# Editing a nanobody against nucleoside 2-deoxyribosyltransferase

The target is nucleoside 2-deoxyribosyltransferase from Bacillaceae.

Target sequence: MHTYDWTLNNRATSLQALEKIGQEELAAVKNSDFIIVILPAGKGSHIELGIAIGLGKKIFLYSPNKEVNNLEATSTFYHLPEVNKCYGEVEDLIETVIALTI

Starting nanobody, numbered sequentially along the chain: QVQLQESGGGLVQSGGSLRLSCAASRNISYFAAIGWYRQAPGNQRELVASIHRDGRTIYVDSVKGRFTISRDIAENTVYLQMNSLNPEDTAVYYCKGLDNENNQATFYWGKGTQVTVSS

Modelled complex:
Amino acid sequence: MHTYDWTLNNRATSLQALEKIGQEELAAVKNSDFIIVILPAGKGSHIELGIAIGLGKKIFLYSPNKEVNNLEATSTFYHLPEVNKCYGEVEDLIETVIALTI
Amino acid sequence: QVQLQESGGGLVQSGGSLRLSCAASRNISYFAAIGWYRQAPGNQRELVASIHRDGRTIYVDSVKGRFTISRDIAENTVYLQMNSLNPEDTAVYYCKGLDNENNQATFYWGKGTQVTVSS
Repeated sequence: MHTYDWTLNNRATSLQALEKIGQEELAAVKNSDFIIVILPAGKGSHIELGIAIGLGKKIFLYSPNKEVNNLEATSTFYHLPEVNKCYGEVEDLIETVIALTI
Repeated sequence: QVQLQESGGGLVQSGGSLRLSCAASRNISYFAAIGWYRQAPGNQRELVASIHRDGRTIYVDSVKGRFTISRDIAENTVYLQMNSLNPEDTAVYYCKGLDNENNQATFYWGKGTQVTVSS
């Protein structure tokens, strides 16, 4: 990410750069065989989760803090059949992805 | 409750062979993947080999060509044939099974079997 001194021209250039980055991120989701979402996650990751669900992608949701089980923190979308919930260590996540995608 | 029981560990000289067995209390096809991990003192536990429900196998690079994972579904047993052993293979070897029933990953571990390779 570049740090710029924002002017009207720089803002327009940065706005155009954001659109291109967004288009590239969307294409990456479309071209992926699977998507991994690591909780807790920000807005972008949740939008990507929604896009992946809509495209029928295989999804791995890593919840080491078990947020998916907390009714105040969970999302209904986490519990769709397309979403494979993973807990434990990162190594456990990697093994699950390998077993279910290849 | 699913149980995994390892056997076949022991002391062997460098260049020797061992075959490890992991007997499962349920049909081995129950697991999406089942395989072997090892842990040497002071190290993190690492994957050695695994076999998937569809028969596909995975090996860590350090054991390729020397170790072979296999299964006997009728016996509910997974094997690790370990050839050309060297002292770096010394570790406790654990059987590990992955169950993904209801889209939720659950892992089962055996208690481990010691493999010691002397110089």

Every structure and binding outcome here is a computational prediction, and none has been measured.

## Asp54→Glu and Asn103→Asp

Q: How would Asp54→Glu and Asn103→Asp change the binder's engagement with the target?

A: They sharply weaken predicted engagement. Binder Asn103, in CDR3, originally hydrogen-bonds to the backbone of target Pro81, rests against Asn84 and pairs backbone to backbone with Lys85. Binder Asp54, in CDR2, has no steady contact. The variant cannot be placed reliably on the target. Aspartate may fail at 103 because its side chain cannot donate a hydrogen bond, though neither edit is tested alone. The starting design remains the baseline.

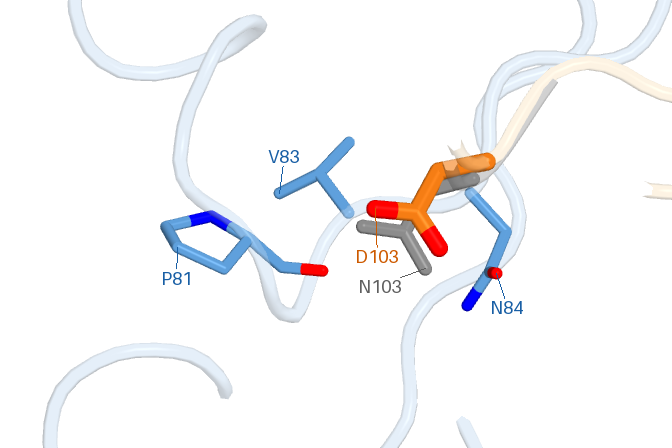
Asn103→Asp, with the old side chain in gray, the new one in orange, and target Pro81, Val83 and Asn84 in blue. Only one of the repeated predictions is pictured each time, with dashes for its possible hydrogen bonds; the text goes by what most predictions agree on, which may be fewer bonds.

## Ile58→Leu

Q: Would Ile58→Leu strengthen how the binder grips the target?

A: No, predicted binding stays roughly where it was, and the baseline stands. In CDR2, isoleucine sits against target Ile98, while the differently branched leucine only grazes it. This small hydrophobic contact seems to contribute little.

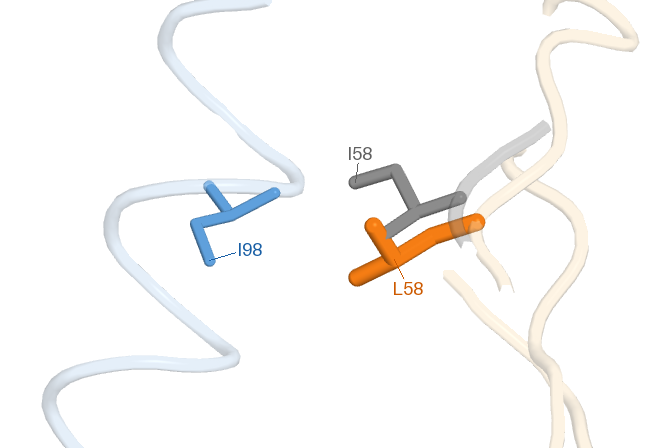
Ile58→Leu beside target Ile98.

## Arg56→Ala

Q: What is the expected affinity change for the Arg56→Ala variant?

A: None to speak of, so arginine stays. This CDR2 residue lies against target Ile102 and hydrogen-bonds to its backbone, whereas alanine makes no lasting contact. Ile102 ends the target chain shown, and a potentially mobile terminus may be a poor anchor.

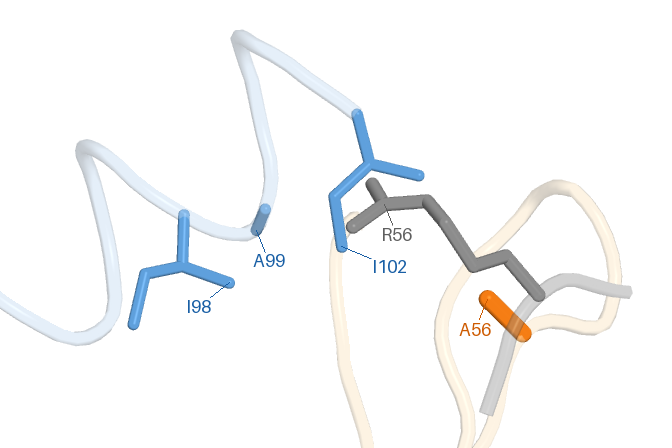
Arg56→Ala with target Ile98, Ala99 and Ile102.

## Ala32→Pro and His52→Tyr

Q: Give me a call on Ala32→Pro with His52→Tyr: keep, cut, or indifferent?

A: Keep; predicted binding improves, and both edits join the baseline. In CDR1, proline settles against target Leu100, which alanine hardly reached. In CDR2, tyrosine retains histidine's contacts with target Ile98 and Ala99, adding packing and a hydrogen bond with Glu95.

Nearby bonds shift too. Target Glu95 gains a hydrogen bond from binder Ser50 but loses its bonds to binder Tyr37 and Lys96, and binder Arg56 loses its hydrogen bond to target Ile102. Fuller coverage of the target helix plausibly explains the gain, but neither edit can be credited alone.

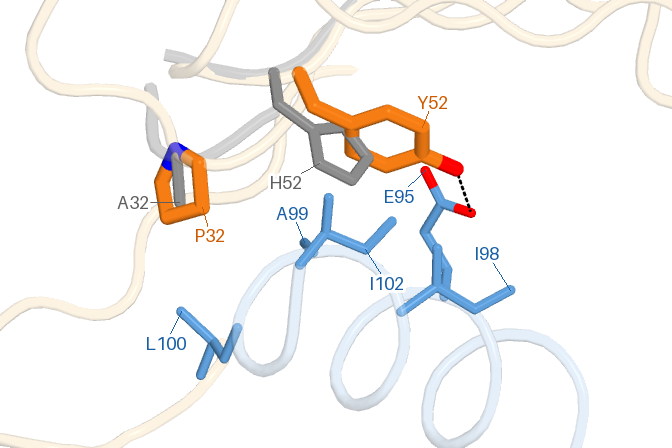
His52→Tyr and Ala32→Pro with target Glu95, Ile98, Ala99 and Leu100.

## Pro32→Gly and Arg56→Ser

Q: How would Pro32→Gly and Arg56→Ser alter the binder's engagement?

A: They weaken modelled engagement and are dropped. Glycine gives up proline's packing against target Leu100 and merely brushes Ala99, while serine keeps only a trace of arginine's contact with target Ile102. Since shortening Arg56 mattered little earlier, suspicion falls on losing proline's bulk and rigidity, although this pair cannot settle it.

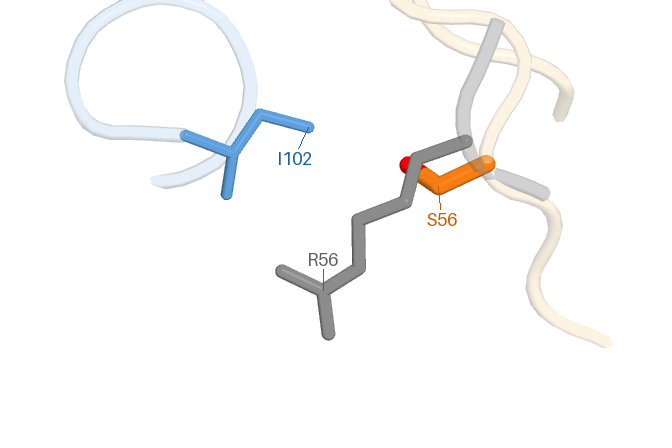
Arg56→Ser beside target Ile102.

## Tyr52→Thr and Ala105→Asp

Q: Would Tyr52→Thr with Ala105→Asp tighten the binder's grip?

A: No, the predicted grip weakens, so neither is kept. Threonine retains target Ala99 but loses Glu95 and Ile98. In CDR3, aspartate preserves alanine's backbone pairing with target Lys85 and its packing against Cys86 and Thr96, and adds a hydrogen bond to Thr96. Binder Tyr37 also gains hydrogen bonds to target Asp92 and Glu95. These additions apparently cannot offset the missing ring, the cost of tucking a charge into the interface, or both.

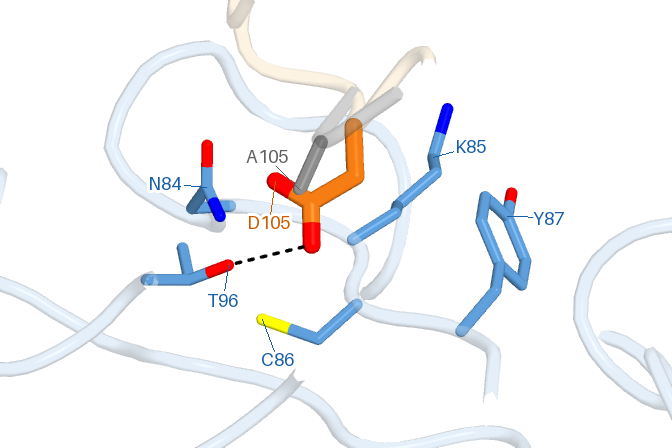
Ala105→Asp with target Lys85, Cys86 and Thr96.

## Leu98→Gln

Q: What affinity change is expected for the binder's Leu98→Gln variant?

A: A large decrease, so leucine stays. This CDR3 side chain presses against target Thr96. Glutamine only skims target Glu95, Thr96 and Ala99, and binder Phe107 loses its packing with Glu95. A flexible, polar amide seems a poor replacement for leucine's hydrophobic fit.

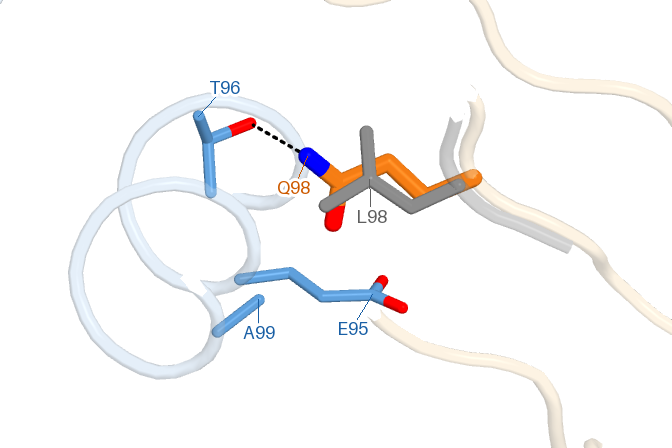
Leu98→Gln with target Glu95, Thr96 and Ala99.

## Tyr52→Ile

Q: What is the call on Tyr52→Ile in the binder: keep, cut, or indifferent?

A: Cut; computed binding worsens. Tyrosine spans target Glu95, Ile98 and Ala99 and hydrogen-bonds to Glu95, while isoleucine rests only on Ile102. Glu95 also trades binder Ser50 for binder Tyr37 and Lys96. Together with the threonine variant, this suggests that position 52 benefits from the reach of a ring, which shorter branched side chains lack.

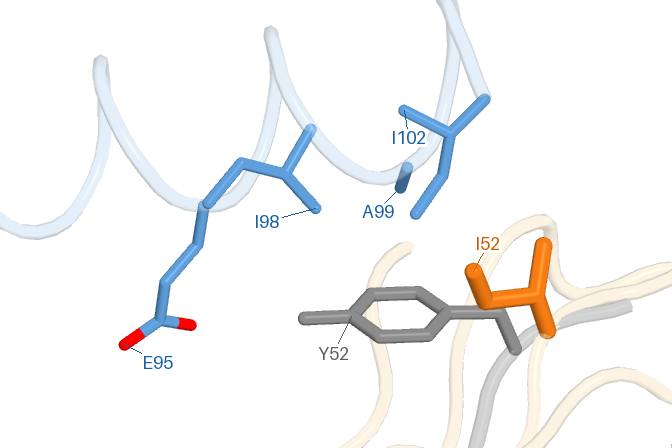
Tyr52→Ile with target Glu95, Ile98, Ala99 and Ile102.

## Phe107→Glu

Q: How would Phe107→Glu change the binder's engagement with the target?

A: It greatly weakens predicted engagement and is discarded. In CDR3, phenylalanine lies across target Asp92 and Glu95. With glutamate, no dependable binding arrangement emerges. The likely trouble is that the edit removes a broad packing surface while putting a negative charge beside two acidic residues.

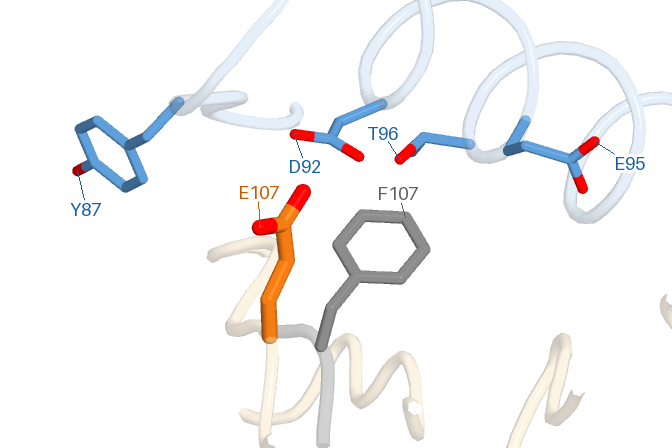
Phe107→Glu with target Tyr87, Asp92, Glu95 and Thr96.

## Gln104→Asp

Q: Would Gln104→Asp strengthen the binder's hold on the target?

A: Yes, it strengthens predicted binding and enters the baseline. In CDR3, glutamine leans on target Lys85 and hydrogen-bonds to Tyr87. Aspartate keeps that bond, packs against Tyr87 and forms a salt bridge with Lys85. An acid probably suits this spot because a positive charge and a hydrogen-bond donor are both close by.

Elsewhere, target Glu95 switches from binder Ser50 and Tyr52 to binder Tyr37 and Lys96, so the benefit may not be purely local.

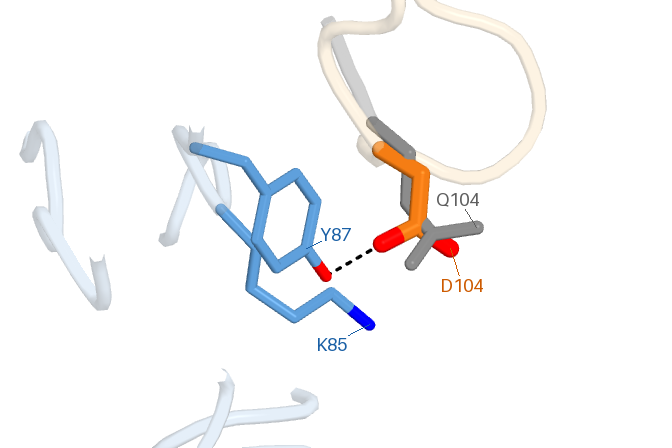
Gln104→Asp with target Lys85 and Tyr87.

## Pro32→Asp and Phe107→Gln

Q: What is the expected affinity change with Pro32→Asp and Phe107→Gln in the binder?

A: A steep decrease, and the baseline stands. Proline had packed against target Leu100, and phenylalanine against target Asp92 and Glu95. The variant has no trustworthy docked position, so its contacts cannot be read. Both edits replace a nonpolar ring with a polar group, and either could be responsible.

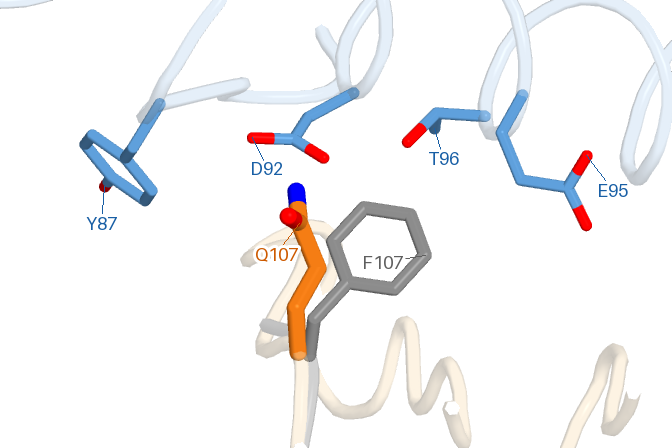
Phe107→Gln with target Tyr87, Asp92, Glu95 and Thr96.

## Phe107→His

Q: Keep, cut, or indifferent on the binder edit Phe107→His?

A: Indifferent; modelled binding is flat, and phenylalanine stays. Histidine still lies against target Asp92, though it loses the packing with Glu95. Set beside the glutamate and glutamine variants, this suggests that a flat aromatic ring matters more here than strong hydrophobicity.

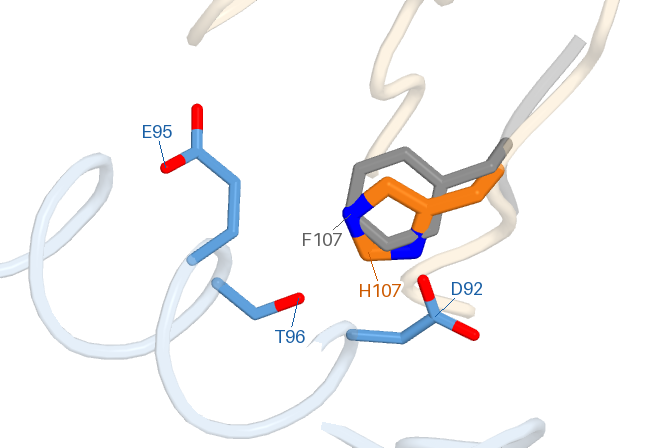
Phe107→His with target Asp92, Glu95 and Thr96.

## Leu98→Phe

Q: How would Leu98→Phe affect the binder's engagement?

A: It weakens predicted engagement severely and is rejected. Phenylalanine keeps leucine's contact with target Thr96 and extends to Ala99 and Leu100. However, binder Asn103 no longer packs against target Pro81, nor binder Ala105 against target Cys86. The larger ring may wedge CDR3 out of its preferred fit, gaining local contact at the expense of the rest of the loop.

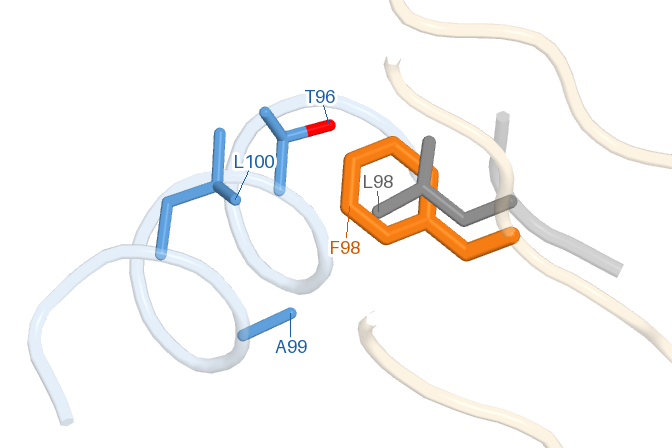
Leu98→Phe with target Thr96, Ala99 and Leu100.

## Asp54→Ser and Leu98→Val

Q: Would Asp54→Ser with Leu98→Val strengthen the binder's grip?

A: No, the computed grip is much weaker, and both are dropped. Position 54 scarcely reaches target Ile102 with either side chain. Valine rests against target Glu95 instead of Thr96, and binder Asn103 again loses its packing with target Pro81. Valine is the likelier cause, though it is not isolated. With polar, larger and smaller replacements all faring badly, position 98 appears to need leucine's particular shape.

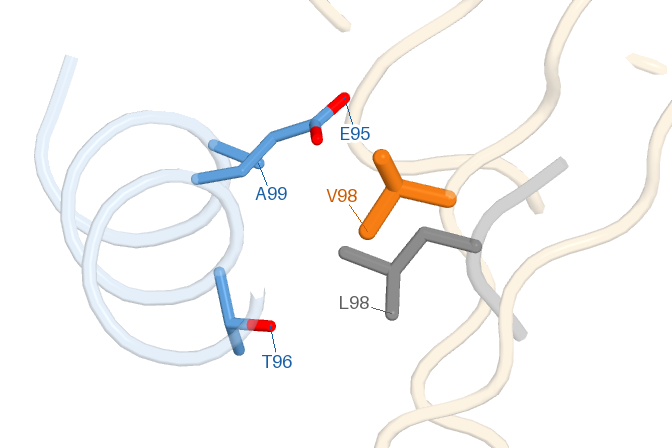
Leu98→Val with target Glu95, Thr96 and Ala99.

## Ile58→Arg

Q: What affinity change is expected for the binder's Ile58→Arg variant?

A: An increase, and the edit joins the baseline. Isoleucine has no steady target contact by this stage. Arginine reaches target Glu95 to form a salt bridge and lies along Ile98. Glu95 regains hydrogen bonds with binder Ser50 and Tyr52 while releasing binder Tyr37 and Lys96, and Tyr52 leaves target Ile102. Leucine changed little here earlier, so added length and positive charge are plausible reasons for the gain.

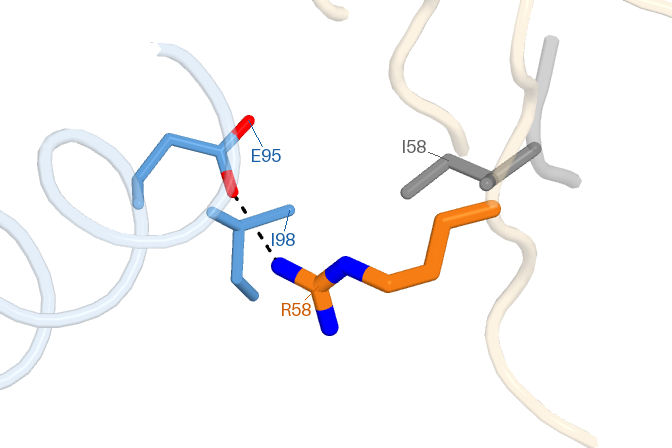
Ile58→Arg with target Glu95 and Ile98.

## Lys96→Asp

Q: Give me a call on Lys96→Asp in the binder: keep, cut, or indifferent?

A: Cut; predicted binding worsens drastically. At the base of CDR3, lysine forms a salt bridge with target Asp92. With aspartate, the model finds no convincing way to seat the binder. Reversing the charge probably turns attraction into repulsion at this acidic end of the helix.

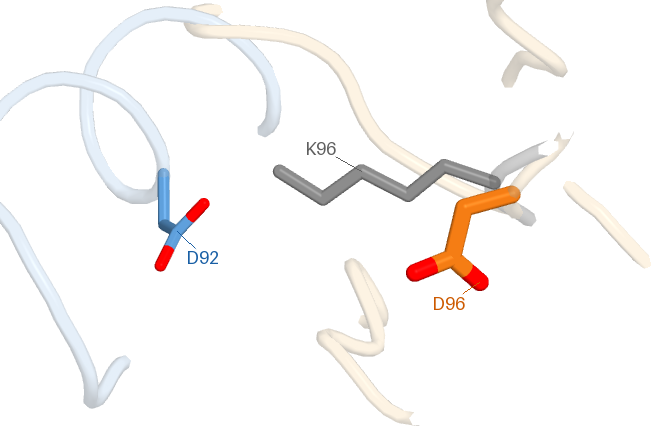
Lys96→Asp near target Asp92, with the variant laid onto the earlier design's pose.

## The final design

The best design carries Ala32→Pro, His52→Tyr, Ile58→Arg and Gln104→Asp. It is predicted to bind far better than the starting nanobody, and its interface is modelled with confidence.

Final sequence: QVQLQESGGGLVQSGGSLRLSCAASRNISYFPAIGWYRQAPGNQRELVASIYRDGRTRYVDSVKGRFTISRDIAENTVYLQMNSLNPEDTAVYYCKGLDNENNDATFYWGKGTQVTVSS

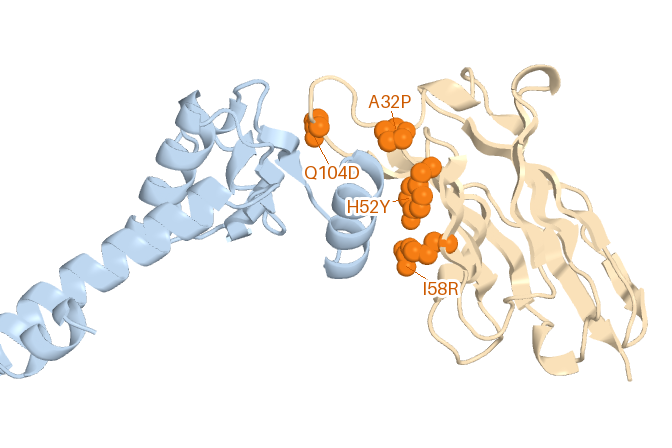
The final complex, with the target in pale blue, the binder in pale orange, and side chains that differ from the start as orange spheres.

## What this target wants from a binder

The predictions favor positive charge facing the acidic part of the target helix. Binder Lys96 pairs with target Asp92, and binder Arg58 with target Glu95, which also accepts hydrogen bonds from binder Ser50 and Tyr52. Packing along that helix favors leucine at binder position 98, tyrosine at 52, an aromatic ring at 107 and, less certainly, proline at 32.

Along the target strand, the favored designs keep binder Asn103 and Ala105 paired with the backbone of target Lys85. Aspartate is preferred at binder position 104. It holds target Tyr87 in the final model, although its earlier salt bridge with Lys85 is no longer seen.

The predictions argue against acids at binder positions 96 and 107, shorter branched side chains at 52, and changes to the size or polarity of Leu98. Acids at 32, 103 and 105 are also suspect, though they appear only in paired edits. An extra contact seems worth having only when it preserves the fit of CDR3 across the helix and strand.